# Mutating a nanobody against the toxin RelE

The target is the addiction module toxin RelE from the Microgenomates group: MYKIVYYENDHGDVPVSDFLDKQNSKVQTKIIKHVSLLAKEGRNLRRPYADYLRDGMYELRVKFSPNEYRMLYFFFQRTDIVITHGFVKKTDQVPESEVLKALKYKLDYERRNKNEQRLLQK

The starting binder is a 119-residue nanobody: EVQLVESGGGLVQPGGSLRLSCAASGFNFIIYDMSWVRQAPGKGLEWVSYISFDGDTTNYADSVKGRFTISRDNSKNTLYLQMNSLRAEDTASYYCARYSSSGKTLDVWGQGTLVTVSS

Modelled complex:
Amino acid sequence: MYKIVYYENDHGDVPVSDFLDKQNSKVQTKIIKHVSLLAKEGRNLRRPYADYLRDGMYELRVKFSPNEYRMLYFFFQRTDIVITHGFVKKTDQVPESEVLKALKYKLDYERRNKNEQRLLQK
Amino acid sequence: EVQLVESGGGLVQPGGSLRLSCAASGFNFIIYDMSWVRQAPGKGLEWVSYISFDGDTTNYADSVKGRFTISRDNSKNTLYLQMNSLRAEDTASYYCARYSSSGKTLDVWGQGTLVTVSS
Repeated sequence: MYKIVYYENDHGDVPVSDFLDKQNSKVQTKIIKHVSLLAKEGRNLRRPYADYLRDGMYELRVKFSPNEYRMLYFFFQRTDIVITHGFVKKTDQVPESEVLKALKYKLDYERRNKNEQRLLQK
Repeated sequence: EVQLVESGGGLVQPGGSLRLSCAASGFNFIIYDMSWVRQAPGKGLEWVSYISFDGDTTNYADSVKGRFTISRDNSKNTLYLQMNSLRAEDTASYYCARYSSSGKTLDVWGQGTLVTVSS
């Protein structure tokens, strides 16, 4: 089982929280159910629930009619899944801008956390 | 405004039971791991219990294991601590606390609720 971490920038902004705040409670519940599944399955989670994009980035797929939602994530230090942000998918493919945003967040997270130990793991 | 508010503290006899509640508001409760932390009079903070965002993983300090049960109701944005077989050493102010999004620190704290276990 992996630890779910939500990316936070150096100003305290949490893009996943901002995204979820825009969704109704039923959508939030389904997204969280899929995040729980991701925590349990980790690298074993496959289509139709997840897929690899590039450069260590993955997508978590959530369908809630009429919309398709994506949460982008990466693995960190064998124990953590870091979710960078979420969006509503409006095209057949994940937009390049969303992948680039996730990669920017990944690099920022990795730079700030490369030598840290988690202080409160319980 | 991000807020945690504890309730349910009071005076109880040794061997008694008490249930603490923590009402969360102003943030997406359902994505955050939570803990209870206590502070006995004149002492430092002592971690008591942890629960994951989905409620599937829990952990307890050895001093309370088997007597205390942490739980959450994500539909009500509420964290709970059921305390059974209370002892004098459980006398403390009890705080609910939210883990940061990184999971490294506790970043939002309630004001605490006092539990006194006394004959």

Residues are numbered sequentially along each chain, without an antibody numbering scheme. The site combines a strand of the target (Lys3 to Tyr6), the loop after it (Glu8, Val14) and helical surface running from Ser17 to Lys40. The binder's CDR1 and CDR2 loops cover the helical surface, while CDR3 lies along the strand.

All structures and binding effects here are computed, not measured. Each mutant is built from and compared with the reference, the best design up to that point.

## Glutamine in place of Ile30

With Gln30, the binder is predicted to fall far short of the reference. Ile30, in CDR1, rests against the target's Gln28 and Ile32, whereas the mutant cannot be placed reliably on the target. A polar amide is probably a poor substitute in this hydrophobic contact.

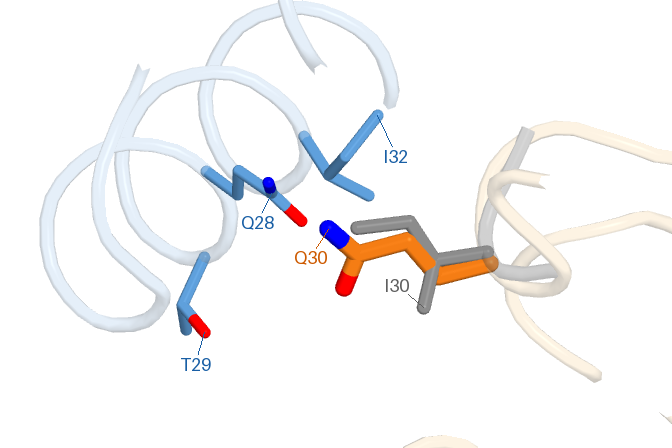
Glutamine in place of Ile30 is overlaid on the reference pose near the target's Gln28, Thr29 and Ile32, with the old side chain gray, the new one orange and target residues blue. The close-ups each come from a single predicted structure, whose polar contacts are dashed; the discussion ignores those that don't recur across predictions.

## Tyrosine in place of Ser101, valine in place of Ser102, methionine in place of Gly103

Together, Tyr101, Val102 and Met103 greatly weaken the predicted interaction. In the reference, Ser101 pairs backbone to backbone with the target's Tyr6 and hydrogen-bonds to Glu8, while its two neighbors skim the strand. The mutant has no dependable pose. Added bulk may crowd CDR3 off the strand, though no single mutation can be blamed.

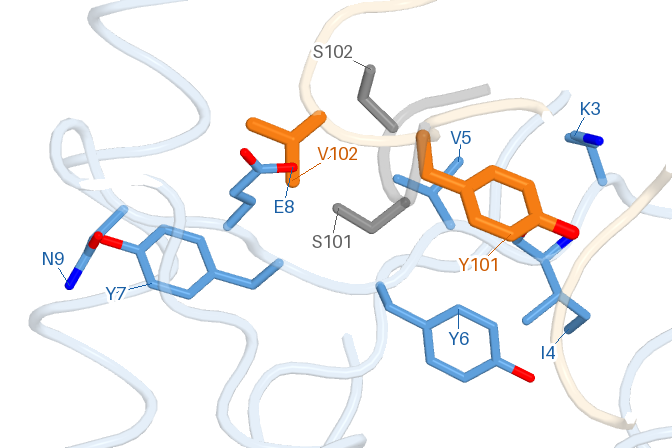
Tyr101 and Val102 are overlaid on the reference pose beside target residues Lys3 to Asn9.

## Phenylalanine in place of Tyr50

Phe50 brings no predicted change from the reference, and Tyr50 stays. This CDR2 tyrosine only grazes the target's Lys3, and phenylalanine makes no lasting contact, so the hydroxyl appears to contribute little.

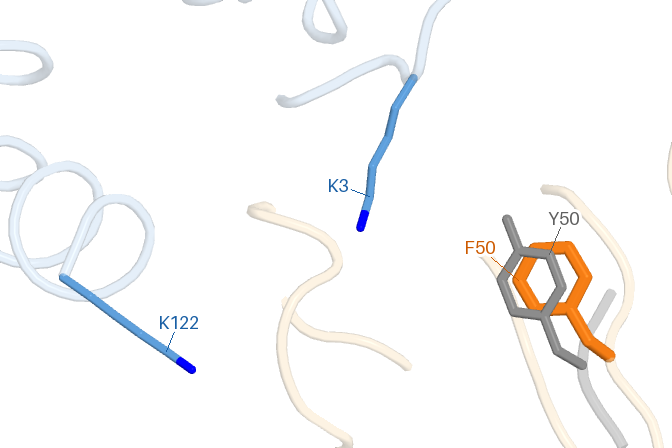
Phenylalanine in place of Tyr50 is shown with the target's Lys3 and Lys122.

## Aspartate in place of Phe53, serine in place of Tyr99

Compared with the reference, the binder carrying Asp53 and Ser99 shows a large loss of predicted affinity. Phe53 of CDR2 lies against the target's Ile4, Ile32, Val35 and Ser36, and Tyr99 of CDR3 hydrogen-bonds to the backbone of its Lys122. No reliable complex emerges for the mutant. Burying a charge in that largely hydrophobic patch is a plausible cause, but the effect of Ser99 cannot be separated.

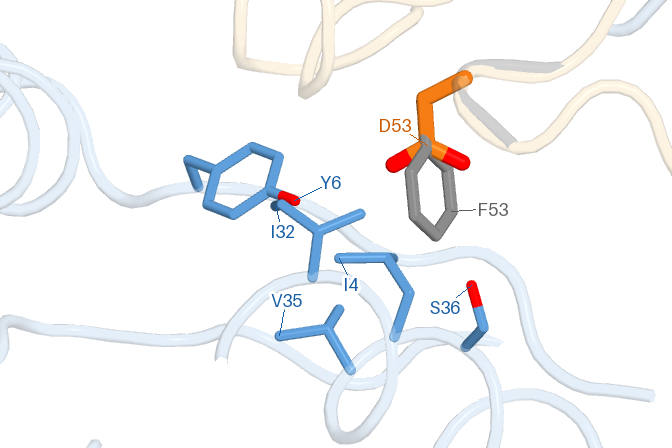
Asp53 is overlaid on the reference pose among the target's Ile4, Tyr6, Ile32, Val35 and Ser36.

## Glutamate in place of Asp33, asparagine in place of Ser102

Where Glu33 and Asn102 are introduced, predicted affinity is preserved, and the reference stands. Glutamate keeps the CDR1 salt bridge to the target's Lys3. Asn102 gains a backbone hydrogen bond to the target's Arg118, while Ser101 stops leaning on Tyr6. These changes may offset each other.

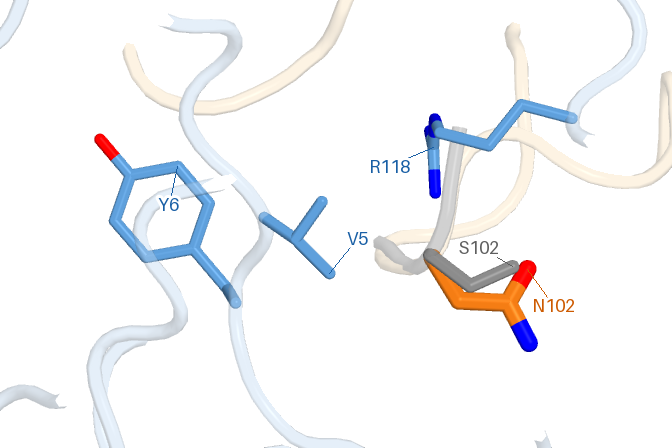
Asparagine in place of Ser102 is shown with the target's Val5, Tyr6 and Arg118.

## Serine in place of Gly103, arginine in place of Lys104, histidine in place of Thr105

Ser103, Arg104 and His105 are expected to make binding neither stronger nor weaker, and the set is not adopted. Lys104 bonds to the target's Asn113 and Glu116, whereas arginine lies against Lys3 and forms a salt bridge with Asp80. Ser103 and His105 make no persistent contact. The hydrogen bond to the target's Glu8 passes from Ser101 to Ser102, and Ser101 loses a bond to the Tyr6 backbone. CDR3 seems to trade contacts without profit.

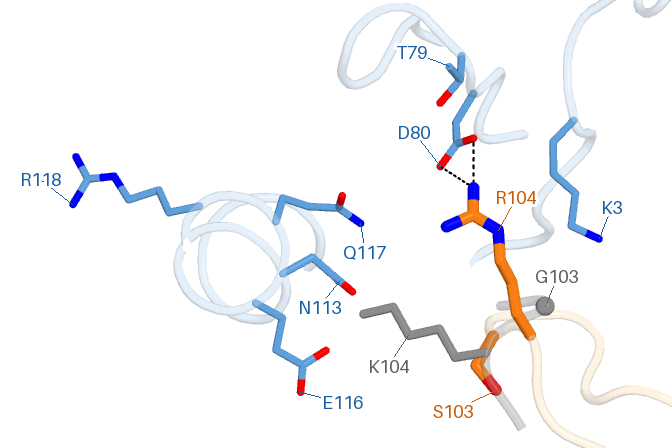
Arg104 and Ser103 are shown with target residues including Lys3, Asp80, Asn113 and Glu116.

## Tyrosine in place of Thr57, tryptophan in place of Ser101

With Tyr57 and Trp101, the binder is predicted to underperform the reference badly, and its placement is uncertain. Thr57 of CDR2 merely brushes the target's Met1, but Ser101 sits tightly against Tyr6 and Val14. This again suggests too little room for a ring at 101, although Tyr57 may contribute.

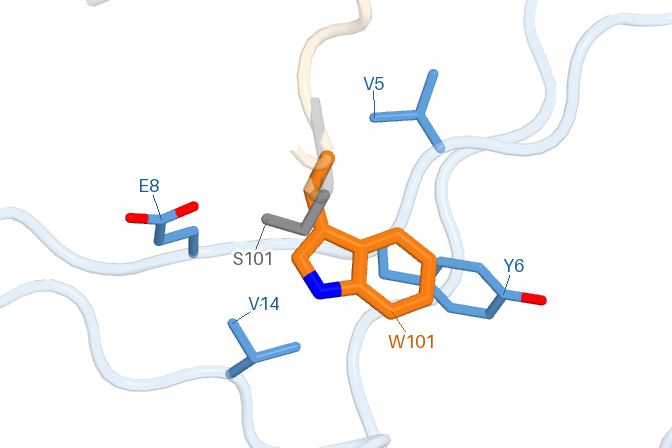
Trp101 is overlaid on the reference pose near the target's Val5, Tyr6, Glu8 and Val14.

## Glycine in place of Ser101

Gly101 leaves the predicted interaction essentially alone, and serine is retained. Glycine still pairs with the backbone of the target's Tyr6 and reaches Glu8 through its own backbone. Much of this position's value therefore seems to lie in the main chain.

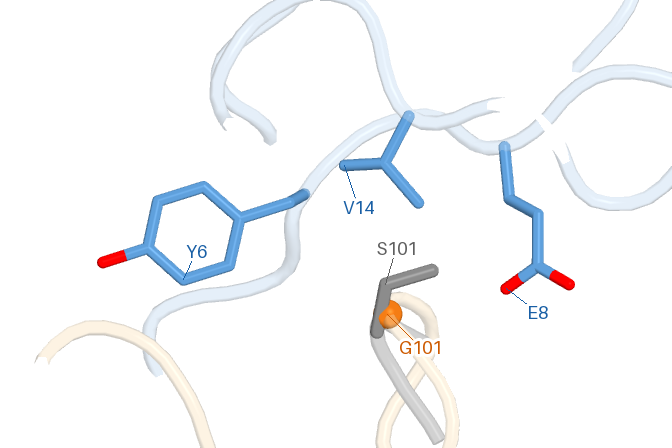
Glycine in place of Ser101 is shown with the target's Tyr6, Glu8 and Val14.

## Arginine in place of Ile31, threonine in place of Tyr50, lysine in place of Tyr99

Arg31, Thr50 and Lys99 together mark a steep predicted regression. In the reference, Ile31 of CDR1 nestles against the target's Tyr6 and Ser17, Tyr50 is peripheral, and Tyr99 bonds to the target's last residue. The mutant yields no trustworthy pose. A long, charged arginine may fit poorly at 31, but the other mutations could also be responsible.

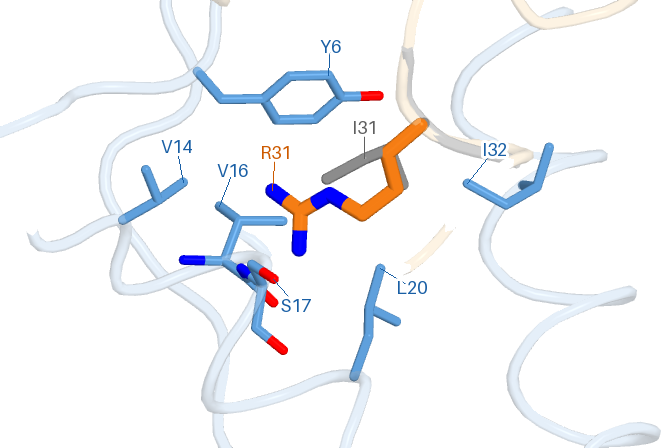
Arg31 is overlaid on the reference pose near the target's Tyr6, Val14, Ser17 and Leu20.

## Threonine in place of Asn28, arginine in place of Lys104

The binder carrying Thr28 and Arg104 shows a gain in predicted affinity and becomes the reference. Asn28 of CDR1 hydrogen-bonds to the target's Ser17 and Asp21. Threonine keeps the Asp21 bond and adds close contact with Ser17 and Leu20. Arg104 again exchanges Asn113 and Glu116 for the target's Asp80, despite the like charge of Arg118 nearby. Threonine's mix of hydroxyl and methyl may suit its partly polar site, but neither mutation is tested alone.

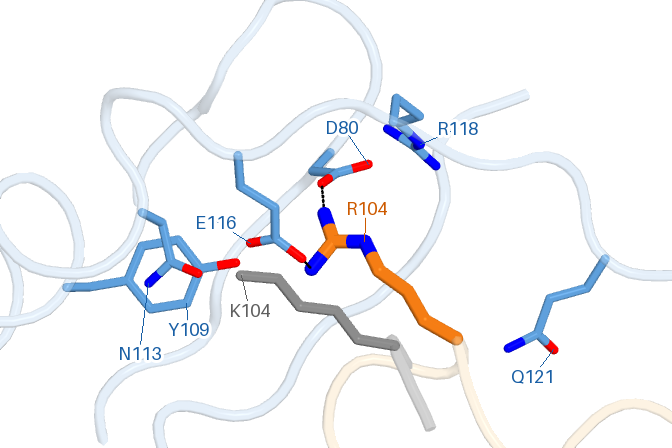
Arginine in place of Lys104 is shown with target residues including Asp80, Asn113, Glu116 and Arg118.

## Leucine in place of Gly55, serine in place of Thr57, threonine in place of Ser101

Where Leu55, Ser57 and Thr101 are introduced, predicted affinity climbs, and this mutant becomes the reference. Neither CDR2 replacement holds a contact with the target. Thr101 keeps serine's hydrogen bonds and extends its packing from the target's Tyr6 to Glu8 and Val14. Its extra methyl is a plausible source of the gain, though indirect effects from CDR2 remain possible.

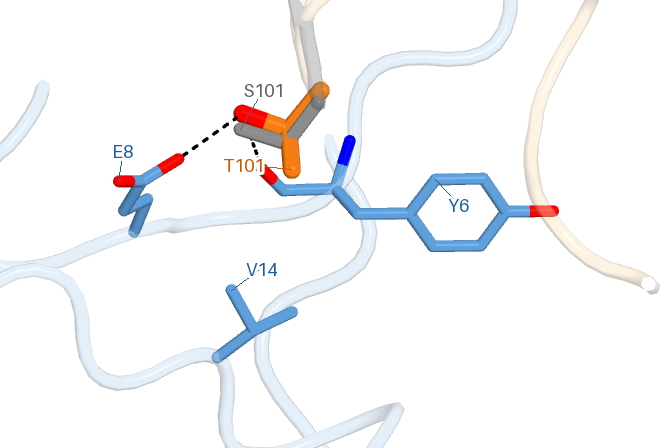
Threonine in place of Ser101 is shown with the target's Tyr6, Glu8 and Val14.

## Isoleucine in place of Thr28, glycine in place of Asp56, tyrosine in place of Ser102

Ile28, Gly56 and Tyr102 are expected to make binding much weaker. Isoleucine touches the target's Leu20 and Asp21 but lacks threonine's hydrogen bonds, and glycine forfeits the CDR2 salt bridge to Lys40. Tyr102 finds new partners in the target's Glu8, Tyr109, Arg112 and Asn113, yet Thr101 loses its backbone pairing with Tyr6. The new contacts apparently cannot repay these losses.

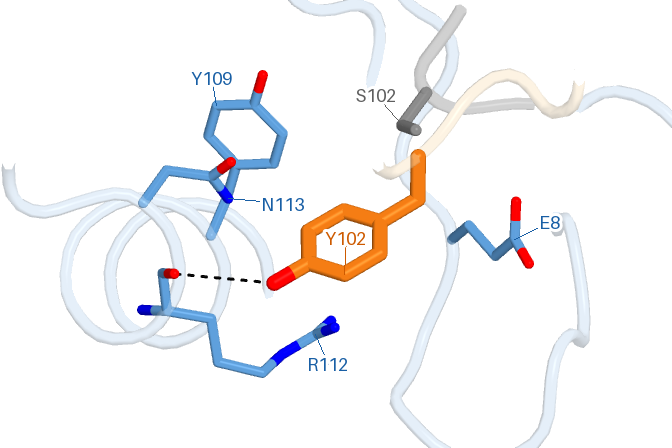
Tyrosine in place of Ser102 is shown with the target's Glu8, Tyr109, Arg112 and Asn113, with the old binder overlaid on the new pose.

## Tyrosine in place of Phe53, asparagine in place of Thr101, histidine in place of Arg104

With Tyr53, Asn101 and His104, the binder is predicted to underperform the reference. Tyr53 keeps the target's Ile32 and Val35 but loses Ile4. Asn101 still contacts Tyr6, but without the backbone pairing or the contacts with Glu8 and Val14. His104 gives up the salt bridge to Asp80. Any of these could outweigh a new hydrogen bond from Asp56 to the target's Ser36.

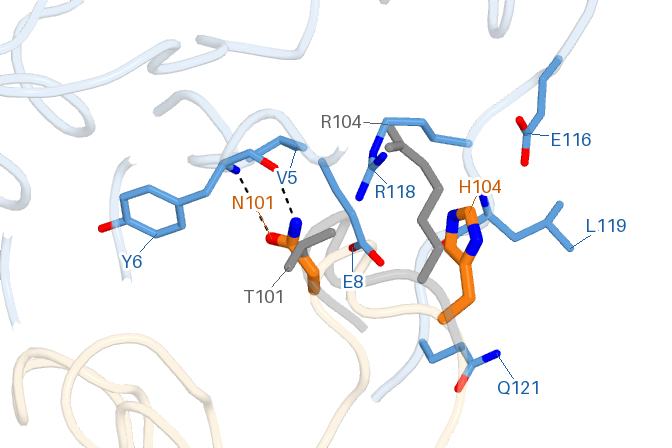
Asn101 and His104 are shown with target residues including Tyr6, Glu8, Glu116 and Arg118.

## Leucine in place of Gly103

Leu103 sharply weakens the predicted interaction. Glycine lightly touches the target's Lys3, leucine finds no stable partner, and Thr101 loses contact with Val14. These small changes hardly explain so large an effect. Since serine is tolerated here in an earlier mutant, a bulky side chain may distort CDR3.

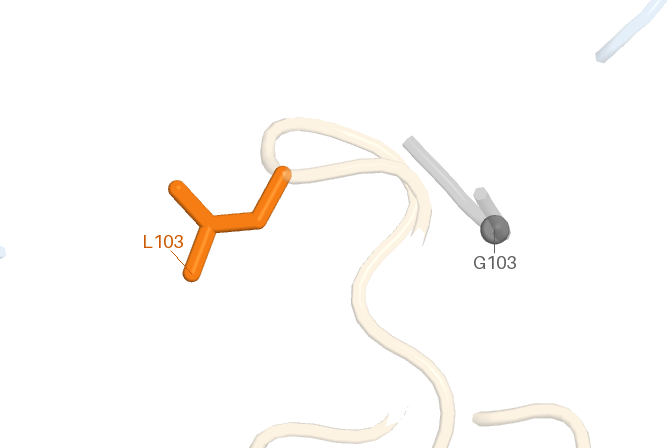
Leucine in place of Gly103 is shown with the old binder overlaid on the new pose and no target residue close enough to draw.

## Aspartate in place of Tyr32, threonine in place of Arg104

Asp32 and Thr104 amount to a large predicted regression, with no reliable pose. Tyr32 of CDR1 only skims the target's Val14 and Ser17, though it may support its own loop. Threonine cannot reproduce the salt bridge from Arg104 to the target's Asp80. Either loss could matter.

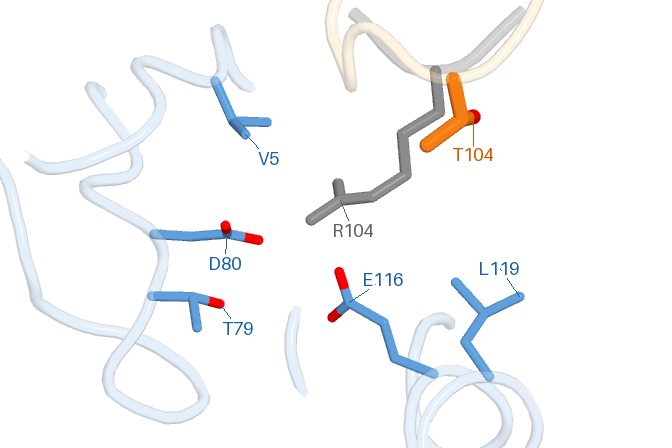
Thr104 is overlaid on the reference pose near target residues including Thr79, Asp80 and Glu116.

## Serine in place of Asp33

The binder carrying Ser33 shows a gain in predicted affinity and becomes the reference. The salt bridge to the target's Lys3 disappears, and serine makes no lasting contact itself. However, Gly103 now hydrogen-bonds to Lys3 through its backbone, Ser102 rests on the target's Val5, and Phe53 reaches its Tyr6. Removing the acid, which glutamate preserves, may let the neighboring loops settle closer to the strand.

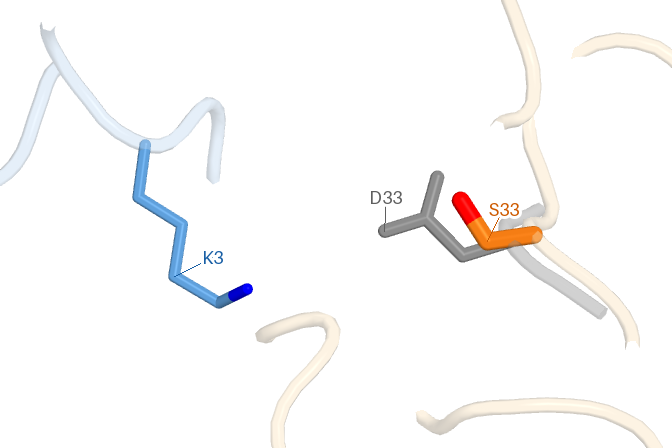
Serine in place of Asp33 is shown with the target's Lys3.

## Glutamine in place of Asp54

Where Gln54 is introduced, predicted affinity drops steeply, and the mutation is discarded. Asp54 of CDR2 hydrogen-bonds to the target's Ser36. Glutamine still touches that serine but loses the bond, and Thr101 no longer presses against the target's Glu8. The short carboxylate probably has a geometry that the longer amide cannot match.

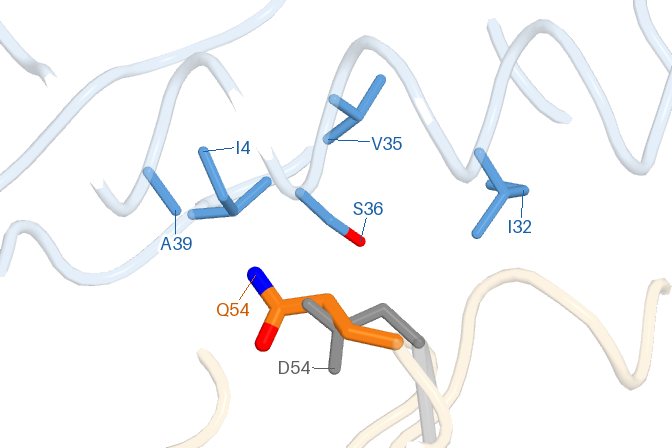
Glutamine in place of Asp54 is shown with the target's Ile4, Ile32, Val35, Ser36 and Ala39.

## The resulting design

The best design carries Thr28, Ser33, Leu55, Ser57, Thr101 and Arg104. It is predicted to bind far better than the starting nanobody, with a confidently modelled interface.

Its sequence is: EVQLVESGGGLVQPGGSLRLSCAASGFTFIIYSMSWVRQAPGKGLEWVSYISFDLDSTNYADSVKGRFTISRDNSKNTLYLQMNSLRAEDTASYYCARYSTSGRTLDVWGQGTLVTVSS

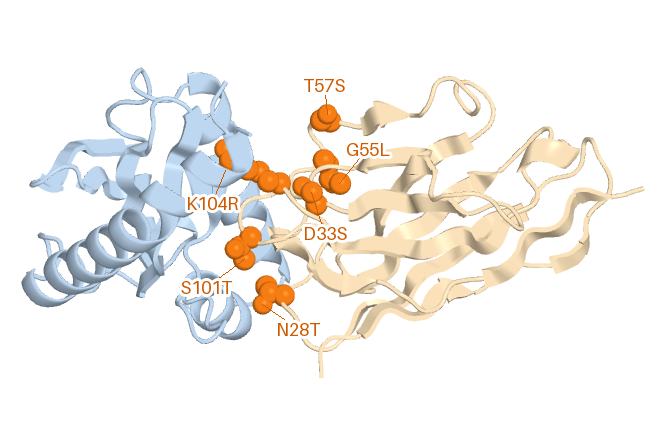
The final complex shows the target in pale blue, the binder in pale orange and the side chains that differ from the start as orange spheres.

## What this target wants

On the helical surface, the predictions favor hydrophobic side chains: Ile30 against the target's Ile32, Ile31 against its Tyr6, and Phe53 among its Ile4, Tyr6, Ile32 and Val35. Short polar residues border this core, with Thr28 bonding to the target's Ser17 and Asp21, Asp54 to Ser36, and Asp56 to Lys40.

Along the strand, they favor a compact CDR3, with threonine at 101 pairing with the target's Tyr6, small residues at 102 and 103, and arginine at 104 reaching Asp80. At binder position 33, serine is preferred even at the cost of a salt bridge.

The clearest changes to avoid, each tested alone, are glutamine at 30 or 54 and leucine at 103. Evidence from combined mutations also argues against rings at 101, charges at 31 or 53, and loss of the positive charge at 104.